The target was a bacterial purine nucleoside phosphoramidase, with this sequence: MGCLFCNIISGEIPSDKVYEDDSIYVFKDIDPQAPVHLLIIPKLHISSLDEVGEEHKELLSHILLKVKDFAEEFNLEKGYRLVVNTKEDGGQSVAHLHFHLLGGRSMQWPPG

The starting binder was a nanobody (VHH) of 121 residues: EVKLVESGGGLVQPGGSLRLSCAASGRISSKFVYGWYRQTPGKQRDLVAGIMFTGATQYGDSVKGRFTISRDNTKNTVYLQMNSLKPEDTAVYYCAAYDYESRTYELTMYWGQGTQVTVSS

Computed backbone of the complex, before any changes:
Amino acid sequence: MGCLFCNIISGEIPSDKVYEDDSIYVFKDIDPQAPVHLLIIPKLHISSLDEVGEEHKELLSHILLKVKDFAEEFNLEKGYRLVVNTKEDGGQSVAHLHFHLLGGRSMQWPPG
Amino acid sequence: EVKLVESGGGLVQPGGSLRLSCAASGRISSKFVYGWYRQTPGKQRDLVAGIMFTGATQYGDSVKGRFTISRDNTKNTVYLQMNSLKPEDTAVYYCAAYDYESRTYELTMYWGQGTQVTVSS
Repeated sequence: MGCLFCNIISGEIPSDKVYEDDSIYVFKDIDPQAPVHLLIIPKLHISSLDEVGEEHKELLSHILLKVKDFAEEFNLEKGYRLVVNTKEDGGQSVAHLHFHLLGGRSMQWPPG
Repeated sequence: EVKLVESGGGLVQPGGSLRLSCAASGRISSKFVYGWYRQTPGKQRDLVAGIMFTGATQYGDSVKGRFTISRDNTKNTVYLQMNSLKPEDTAVYYCAAYDYESRTYELTMYWGQGTQVTVSS
């Protein structure tokens, strides 16, 4: 099946990996929108935030807790933004749940 | 259409070196991600080394420190420098490309035909 992120996780597609554990894979976006731009993805294929259920509580908690670790690692003490784009109107470009961690500059408002 | 042609394979003694080349032609995207893969008989094809259009690289654990991937965008060519070769590096080596601009649609990989590398005394 042609999911880009599943193939990155399996090693079929190269990536600039930052972190990996049993449940998540983290890599640098190759078209960064900020000085720090990480993609945090579950290894489990979940197509979007709309497809998350009760069985994913621990996975989601793990992802959110790890964001703090990445912010420290990448020196984001002045702040950062976590973005989850969901479906077409949300700007989701790959149908595999992913979290954008953006930092290293002032983040603008409005967000879109 | 994208075409990938590998060259530089051959027979080499353990401890030796080879340099593989992959020439890309056709509709080349500036956002191509290239990889060298290898396959031994009876096994799945494995990523050996990858290079993103940003210049970032990734290596398989068994080749880290021995192999170096590089690219020359003026020639649309990707190289794999293979040093300190071992018998277990014997395989058919494939060049592949993925166009990052197509990531919102079905994944499409372009593959070369492969070049044989044999490490044997």

The site lay mainly on two target loops, Gly11 to Asp16 and Asp29 to Asp31, with the helical Leu4 and the loop residues Ser93 and Val94 nearby. The nanobody met it with all three complementarity-determining regions (CDRs) and with framework residues Tyr37 and Leu47. Numbering here is sequential along each chain and follows no antibody scheme.

All structures and binding outcomes were computer predictions, and none was measured. Each candidate carried substitutions in the binder and was ranked against the working design, the best one up to that point.

## Candidate 1: R103V and M109F

In CDR3, Arg103 grazed the target's Leu4, Ser93 and Val94, while Met109 rested against its Ile13. Together, R103V and M109F made predicted binding little different. Phe109 kept the Ile13 contact and reached the target's Met1, but binder Tyr37 and Leu107 lost some packing, perhaps offsetting that gain. Neither substitution was kept.

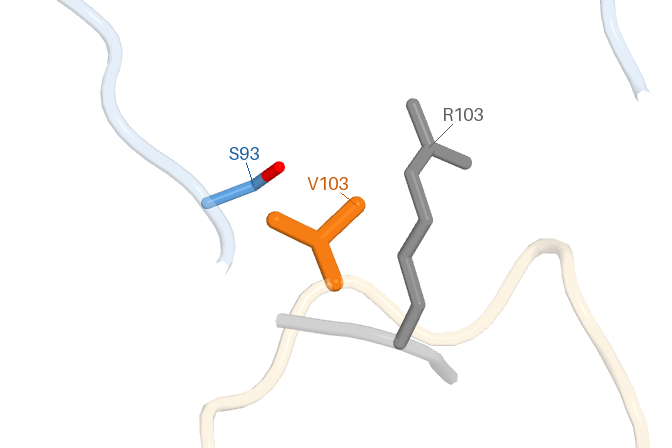
R103V near target Ser93, with the old binder laid onto the new pose; the old side chain is gray, the new one orange and target residues blue. Here and below, any dashes link polar atoms that lie close in one sampled model; the description keeps to bonds found in a majority of the models.

## Candidate 2: M52W

Met52 in CDR2 lay against the target's Pro14, Ser15, Asp16 and Ile30. Relative to the working design, M52W made the modelled interaction far weaker. The variant could not be placed reliably on the target, possibly because a rigid indole was too large for a space that suited flexible methionine.

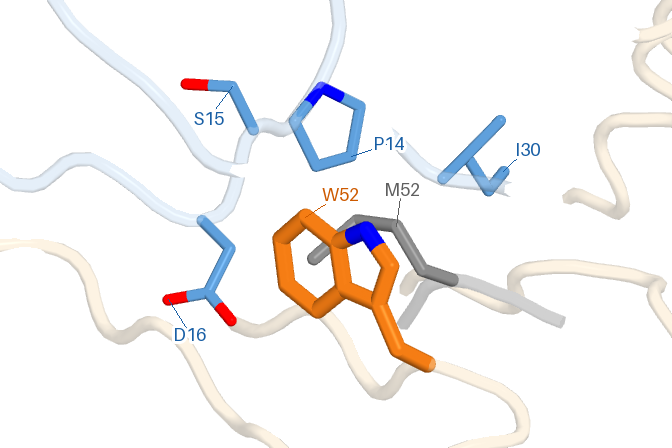
M52W beside target Pro14, Ser15, Asp16 and Ile30.

## Candidate 3: R103S

R103S put a small polar residue where CDR3's arginine had brushed the target's Leu4, Ser93 and Val94. There was reason to expect neither stronger nor weaker binding, and the starting design stayed. Ser103 only skimmed Leu4, while the target's Pro14 gained contact with binder Gln58 and lost it with Val33. The arginine apparently contributed little.

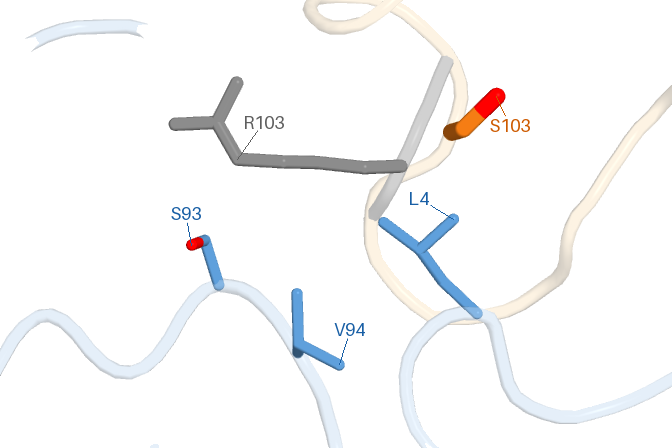
R103S with target Leu4, Ser93 and Val94.

## Candidate 4: Q58Y

Gln58 in CDR2 formed a hydrogen bond to the backbone of the target's Ser15. Given Q58Y, the model expected diminished binding. No dependable binding geometry emerged. A backbone partner has little freedom to move, so tyrosine may have been unable to meet it as the glutamine amide had.

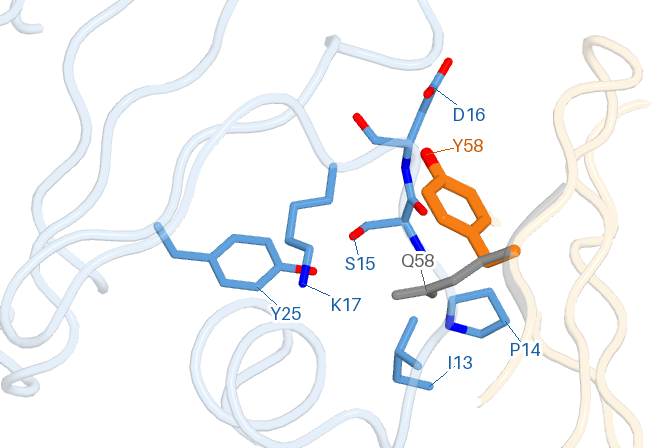
Q58Y laid onto the earlier design's pose, near target Ile13 through Lys17 and Tyr25.

## Candidate 5: M109D

M109D replaced the CDR3 methionine lying against the target's Ile13 with a short, negatively charged side chain. It made predicted binding far stronger, and this candidate became the working design.

Asp109 itself only grazed the target's Met1, but the binder shifted. Its Tyr98 traded target Leu4 for Pro14, its Tyr100 picked up Leu4, and its Ser102 met target Asp31, while its Met52 let go of Asp16 and Ile30. The benefit may have come from this reseating, or from a polar residue suiting the edge of the interface, since aspartate's own contact explained little.

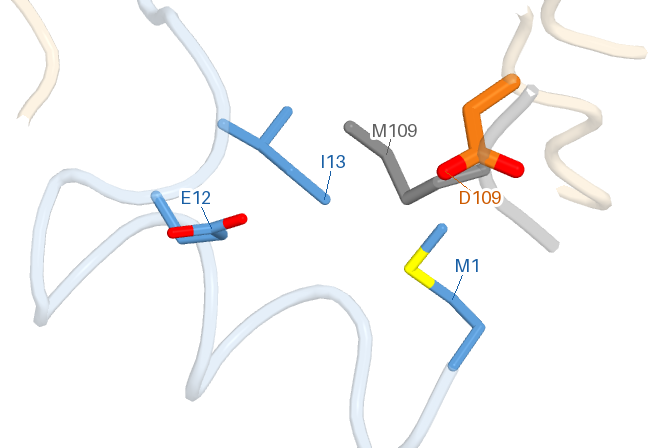
M109D with target Met1, Glu12 and Ile13.

## Candidate 6: Q58F

Q58F exchanged the CDR2 amide bonded to the target's Ser15 backbone for a nonpolar ring. Relative to the working design, it made the computed interaction much weaker. Phe58 scarcely reached Ser15, and binder Leu107 came away from target Ile13. Phenylalanine's side chain could not replace the hydrogen bond, a likely cause of the decline.

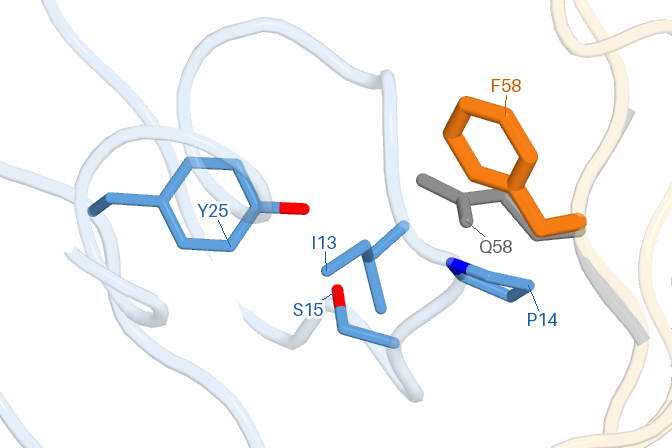
Q58F near target Ile13, Pro14, Ser15 and Tyr25.

## Candidate 7: Y105F

Tyr105 in CDR3 nestled among the target's Leu4, Phe5, Asp29 and Val94 and formed a hydrogen bond with Asp29. There was reason to expect that Y105F weakened binding. Phe105 retained only Leu4 and Val94. Because the two side chains differ by just a hydroxyl, that group probably both engaged Asp29 and held the ring in position.

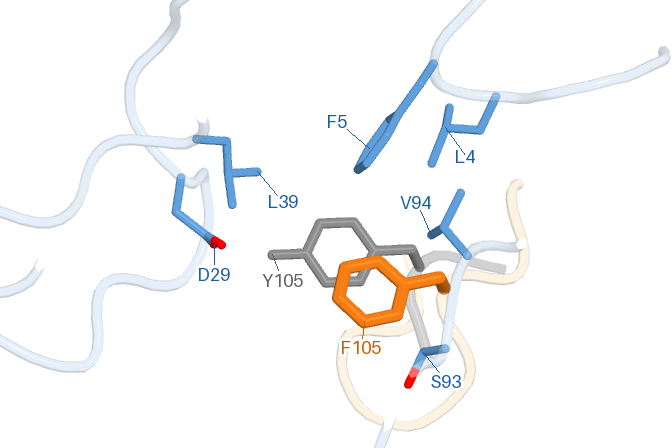
Y105F among target Leu4, Phe5, Asp29, Leu39, Ser93 and Val94.

## Candidate 8: Y98F and D109E

In CDR3, Tyr98 covered the target's Ile13 and Pro14, and Asp109 lightly touched its Met1. Given Y98F and D109E, the model expected essentially unaltered binding, and neither was carried forward. Phe98 preserved both contacts, while Glu109 brushed Ile13. Keeping a ring at one position and a negative charge at the other seemed sufficient.

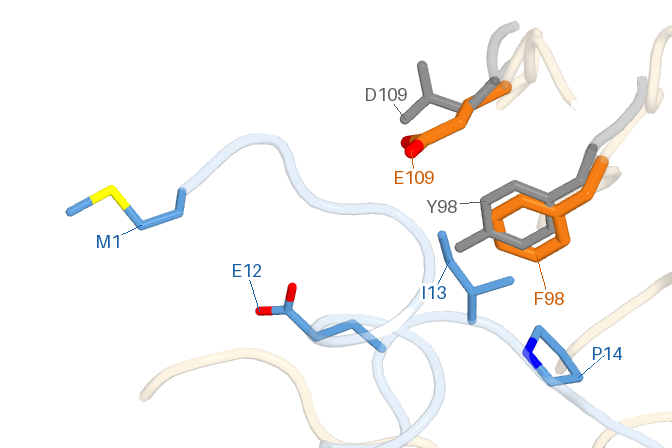
Y98F and D109E with target Met1, Glu12, Ile13 and Pro14.

## Candidate 9: M52F and E101D

Binder Met52 now sat against the target's Pro14 and Ser15, whereas Glu101 in CDR3 had no lasting target contact. M52F with E101D made predicted binding weaker. Phe52 added target Asp16 as binder Ala56 lost it, binder Val33 gained target Ile30, and Asp101 stayed unengaged. The ring may have disturbed its neighbors, though this pair alone could not separate the two effects.

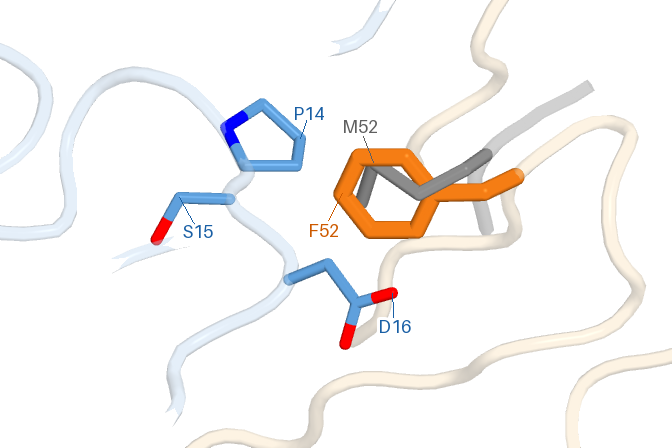
M52F beside target Pro14, Ser15 and Asp16.

## Candidate 10: G50D

Gly50 in CDR2 made only slight contact with the target's Pro14. Relative to the working design, G50D made the predicted interaction far weaker, and the complex had no trustworthy arrangement. A glycine with little contact can still matter by leaving room, and aspartate probably crowded the target loop.

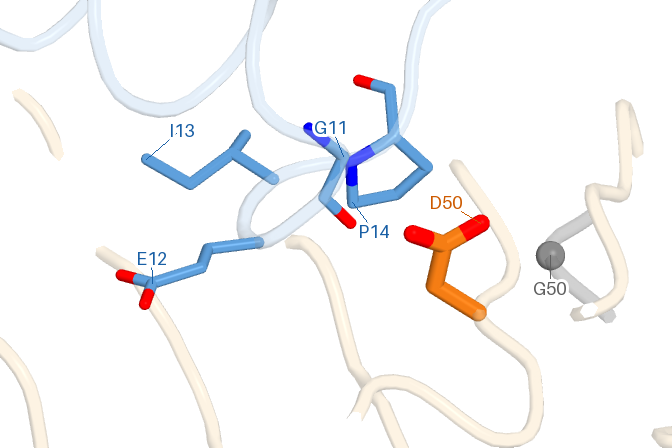
G50D near target Gly11, Glu12, Ile13 and Pro14.

## Candidate 11: M52D and Y105F

This pair changed binder Met52, next to target Pro14 and Ser15, and binder Tyr105, the hydrogen-bond partner of target Asp29. There was reason to expect much weaker binding from M52D with Y105F. The model could not position the variant with confidence. Y105F had already been unfavorable alone, and a charge beside Pro14 plausibly added to the cost.

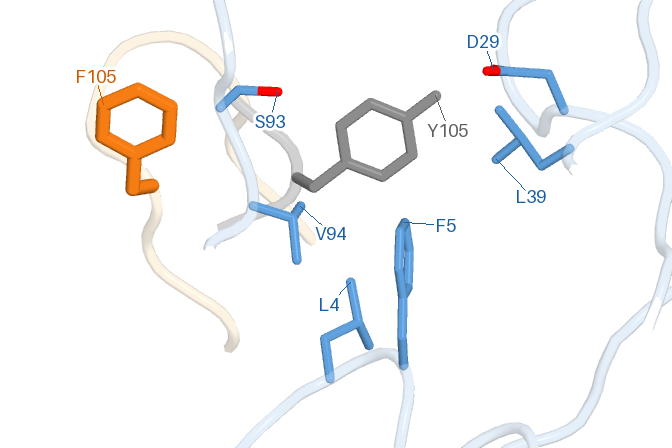
Y105F laid onto the earlier design's pose, with target residues including Leu4, Phe5, Asp29 and Val94.

## Candidate 12: Y34L and Y100P

Tyr34 in CDR1 just reached the target's Pro14, and Tyr100 in CDR3 leaned on its Leu4 and Ile30. Given Y34L and Y100P, the model expected greatly diminished binding and offered no reliable structure of the complex. Proline may have removed useful packing and bent CDR3, or leucine may have unsettled the nanobody's fold. Neither was tested alone.

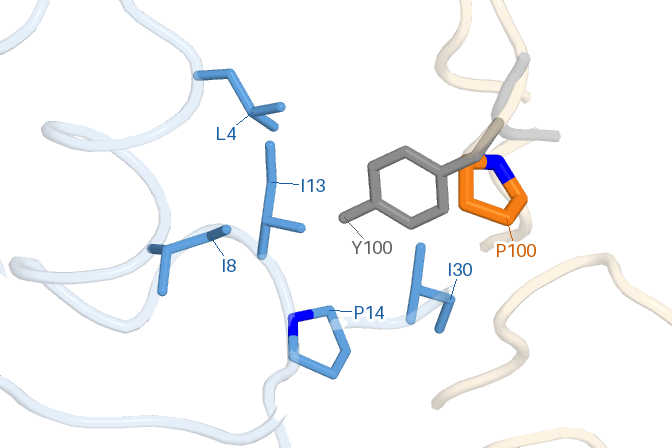
Y100P laid onto the earlier design's pose, near target Leu4, Ile8, Ile13, Pro14 and Ile30.

## Candidate 13: M52F

Here M52F alone replaced the CDR2 methionine facing the target's Pro14 and Ser15. It made computed binding weaker. Phe52 again kept those contacts and reached target Asp16, which binder Ala56 again lost. The decline therefore did not require E101D, and a stiff ring seemed to fit less well than a pliable chain.

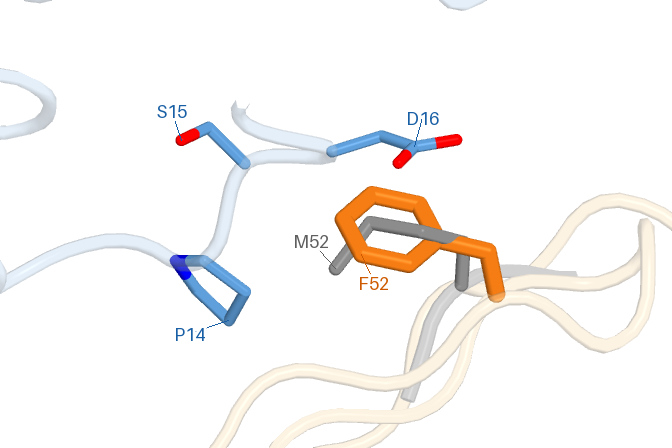
M52F with target Pro14, Ser15 and Asp16.

## Candidate 14: G50V

G50V added a branched, nonpolar side chain where CDR2's glycine skimmed the target's Pro14. Relative to the working design, it made the modelled interaction far weaker, leaving the binder's placement uncertain. With valine and aspartate faring alike, lack of space was a likelier explanation than charge.

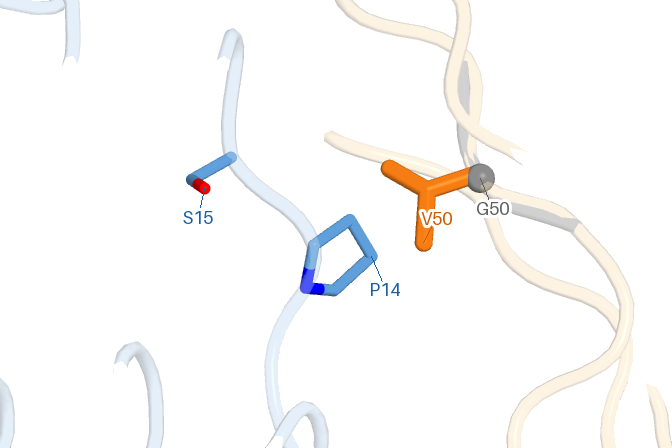
G50V laid onto the earlier design's pose, beside target Pro14 and Ser15.

## Candidate 15: Q58N and D109G

Binder Gln58 bonded to the target's Ser15 backbone, and binder Asp109 grazed target Met1. There was reason to expect that Q58N with D109G weakened binding greatly. Asn58 lay against target Pro14 without the hydrogen bond, and Gly109 had no persistent contact. The shorter amide probably fell short of Ser15, although losing the acidic side chain could also have mattered.

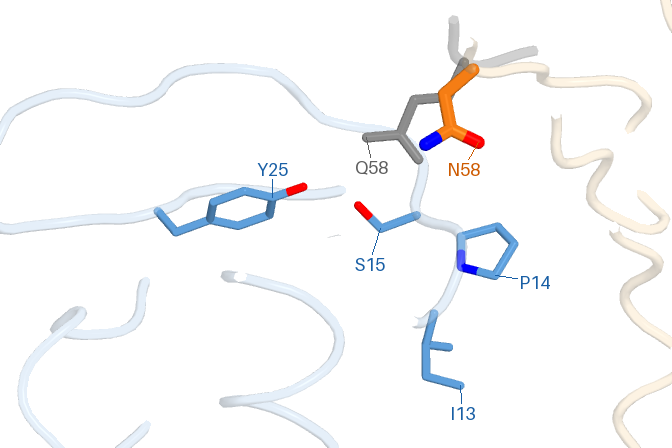
Q58N near target Ile13, Pro14, Ser15 and Tyr25.

## Candidate 16: F53S and R103G

Phe53 in CDR2 rested on the target's Ile30, while Arg103 in CDR3 only brushed its Ser93. Given F53S and R103G, the model expected improved binding, and both joined M109D in the working design.

Ser53 made faint contact with target Ile30, as Gly103 did with Asp31 and Ser93. Binder Ser102 and Leu107 lost packing against target Asp31 and Ile13, respectively. These contacts did not explain the gain. Smaller residues may have let the loops settle more comfortably, but neither substitution could be credited alone.

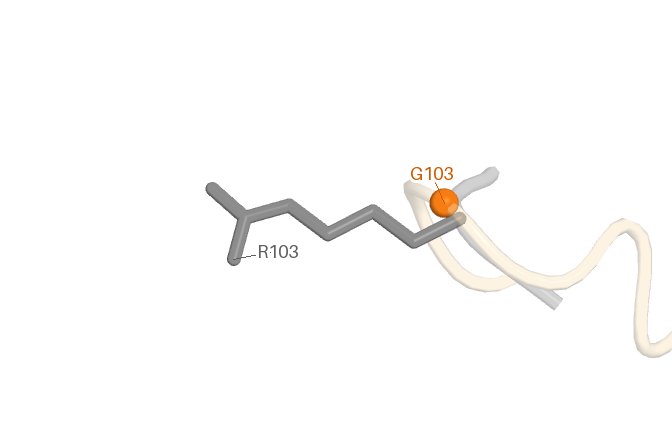
R103G, with no target residue close enough to be drawn.

## Candidate 17: V33D

Val33 in CDR1 bridged the target's Pro14 and Ile30. V33D made predicted binding weaker. Asp33 retained only a glancing contact with Ile30, and binder Tyr98 lost its packing against target Ile13. A carboxylate is costly to remove from water, and these nonpolar partners probably offered little in return.

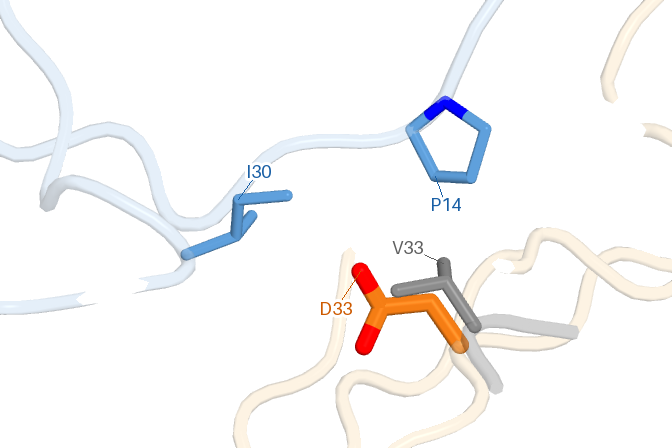
V33D with target Pro14 and Ile30.

## Candidate 18: M52D

M52D, this time alone, put an acidic residue where CDR2's methionine met the target's Pro14 and Ser15. Relative to the working design, it made the computed interaction much weaker, and no convincing binding mode remained. Lost nonpolar packing was a likely cause, perhaps compounded by repulsion from the target's Asp16.

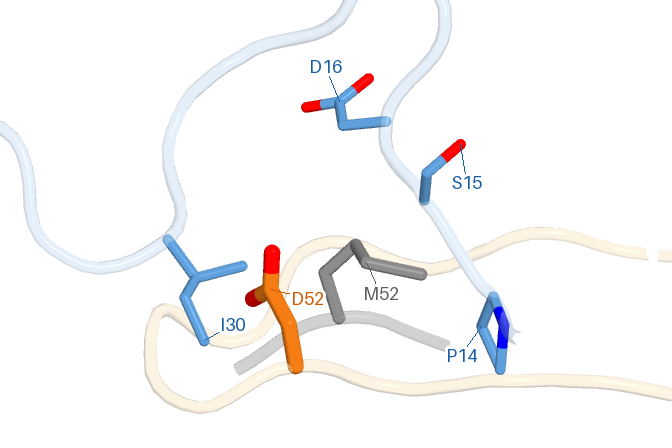
M52D near target Pro14, Ser15, Asp16 and Ile30.

## Candidate 19: Y98F and S102P

In CDR3, Tyr98 lay over the target's Ile13 and Pro14, and Ser102 formed a hydrogen bond with its Asp31. There was reason to expect about the same binding after Y98F and S102P, so neither was kept. Phe98 held only Pro14, and Pro102 merely grazed Asp31. Renewed packing of binder Met52 on target Asp16, and of binder Leu107 on target Ile13, may have compensated.

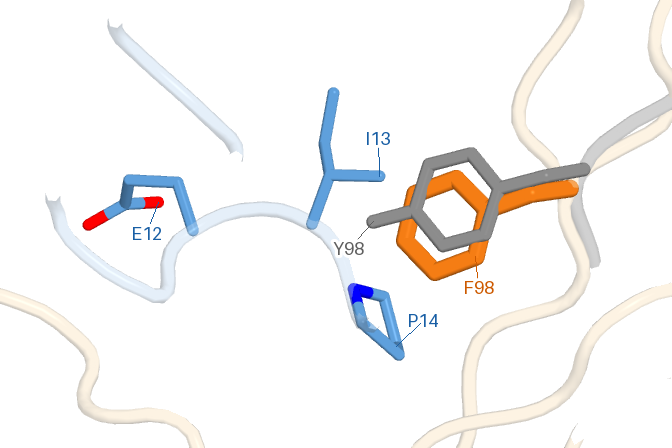
Y98F beside target Glu12, Ile13 and Pro14.

## The final design and what the predictions favored

The best design of the series carried F53S, R103G and M109D. It ranked far above the start in predicted binding, and its interface was modelled with confidence.

Its sequence was: EVKLVESGGGLVQPGGSLRLSCAASGRISSKFVYGWYRQTPGKQRDLVAGIMSTGATQYGDSVKGRFTISRDNTKNTVYLQMNSLKPEDTAVYYCAAYDYESGTYELTDYWGQGTQVTVSS

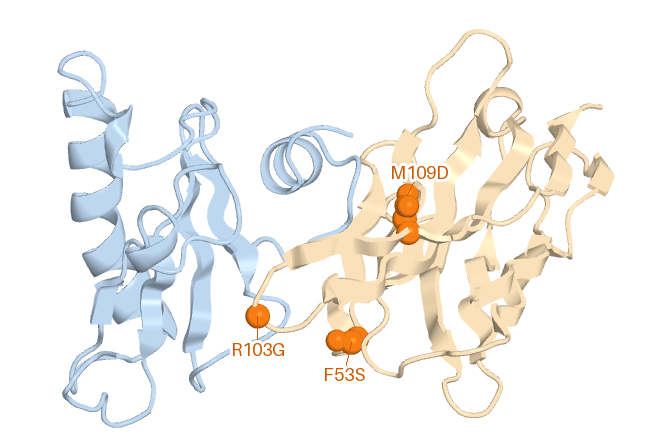
The whole final complex, with the target pale blue, the binder pale orange and the side chains that differ from the start as orange spheres.

The predictions favored a close, largely nonpolar fit around the target's Pro14, supplied by binder Val33, Leu47, Met52 and an aromatic ring at 98. Methionine ranked above both aromatic and acidic replacements at 52, and position 50 appeared to need the space left by glycine. Binder Tyr100 extended the packing to target Leu4 and Ile30.

They also favored well-placed hydrogen bonds, from binder Gln58 to the target's Ser15 backbone and from binder Tyr105 to target Asp29. Framework Tyr37 bonded to the target's Glu12 backbone, though, like Leu47, it was never varied. At the margins, the preferred binder had an acidic residue at 109 and small residues at 53 and 103, the latter two supported only as a pair.

The changes to avoid, by these predictions, were adding a side chain at binder position 50, placing a ring at 52 or 58, introducing a negative charge at 33 or 52, and removing the hydroxyl of Tyr105.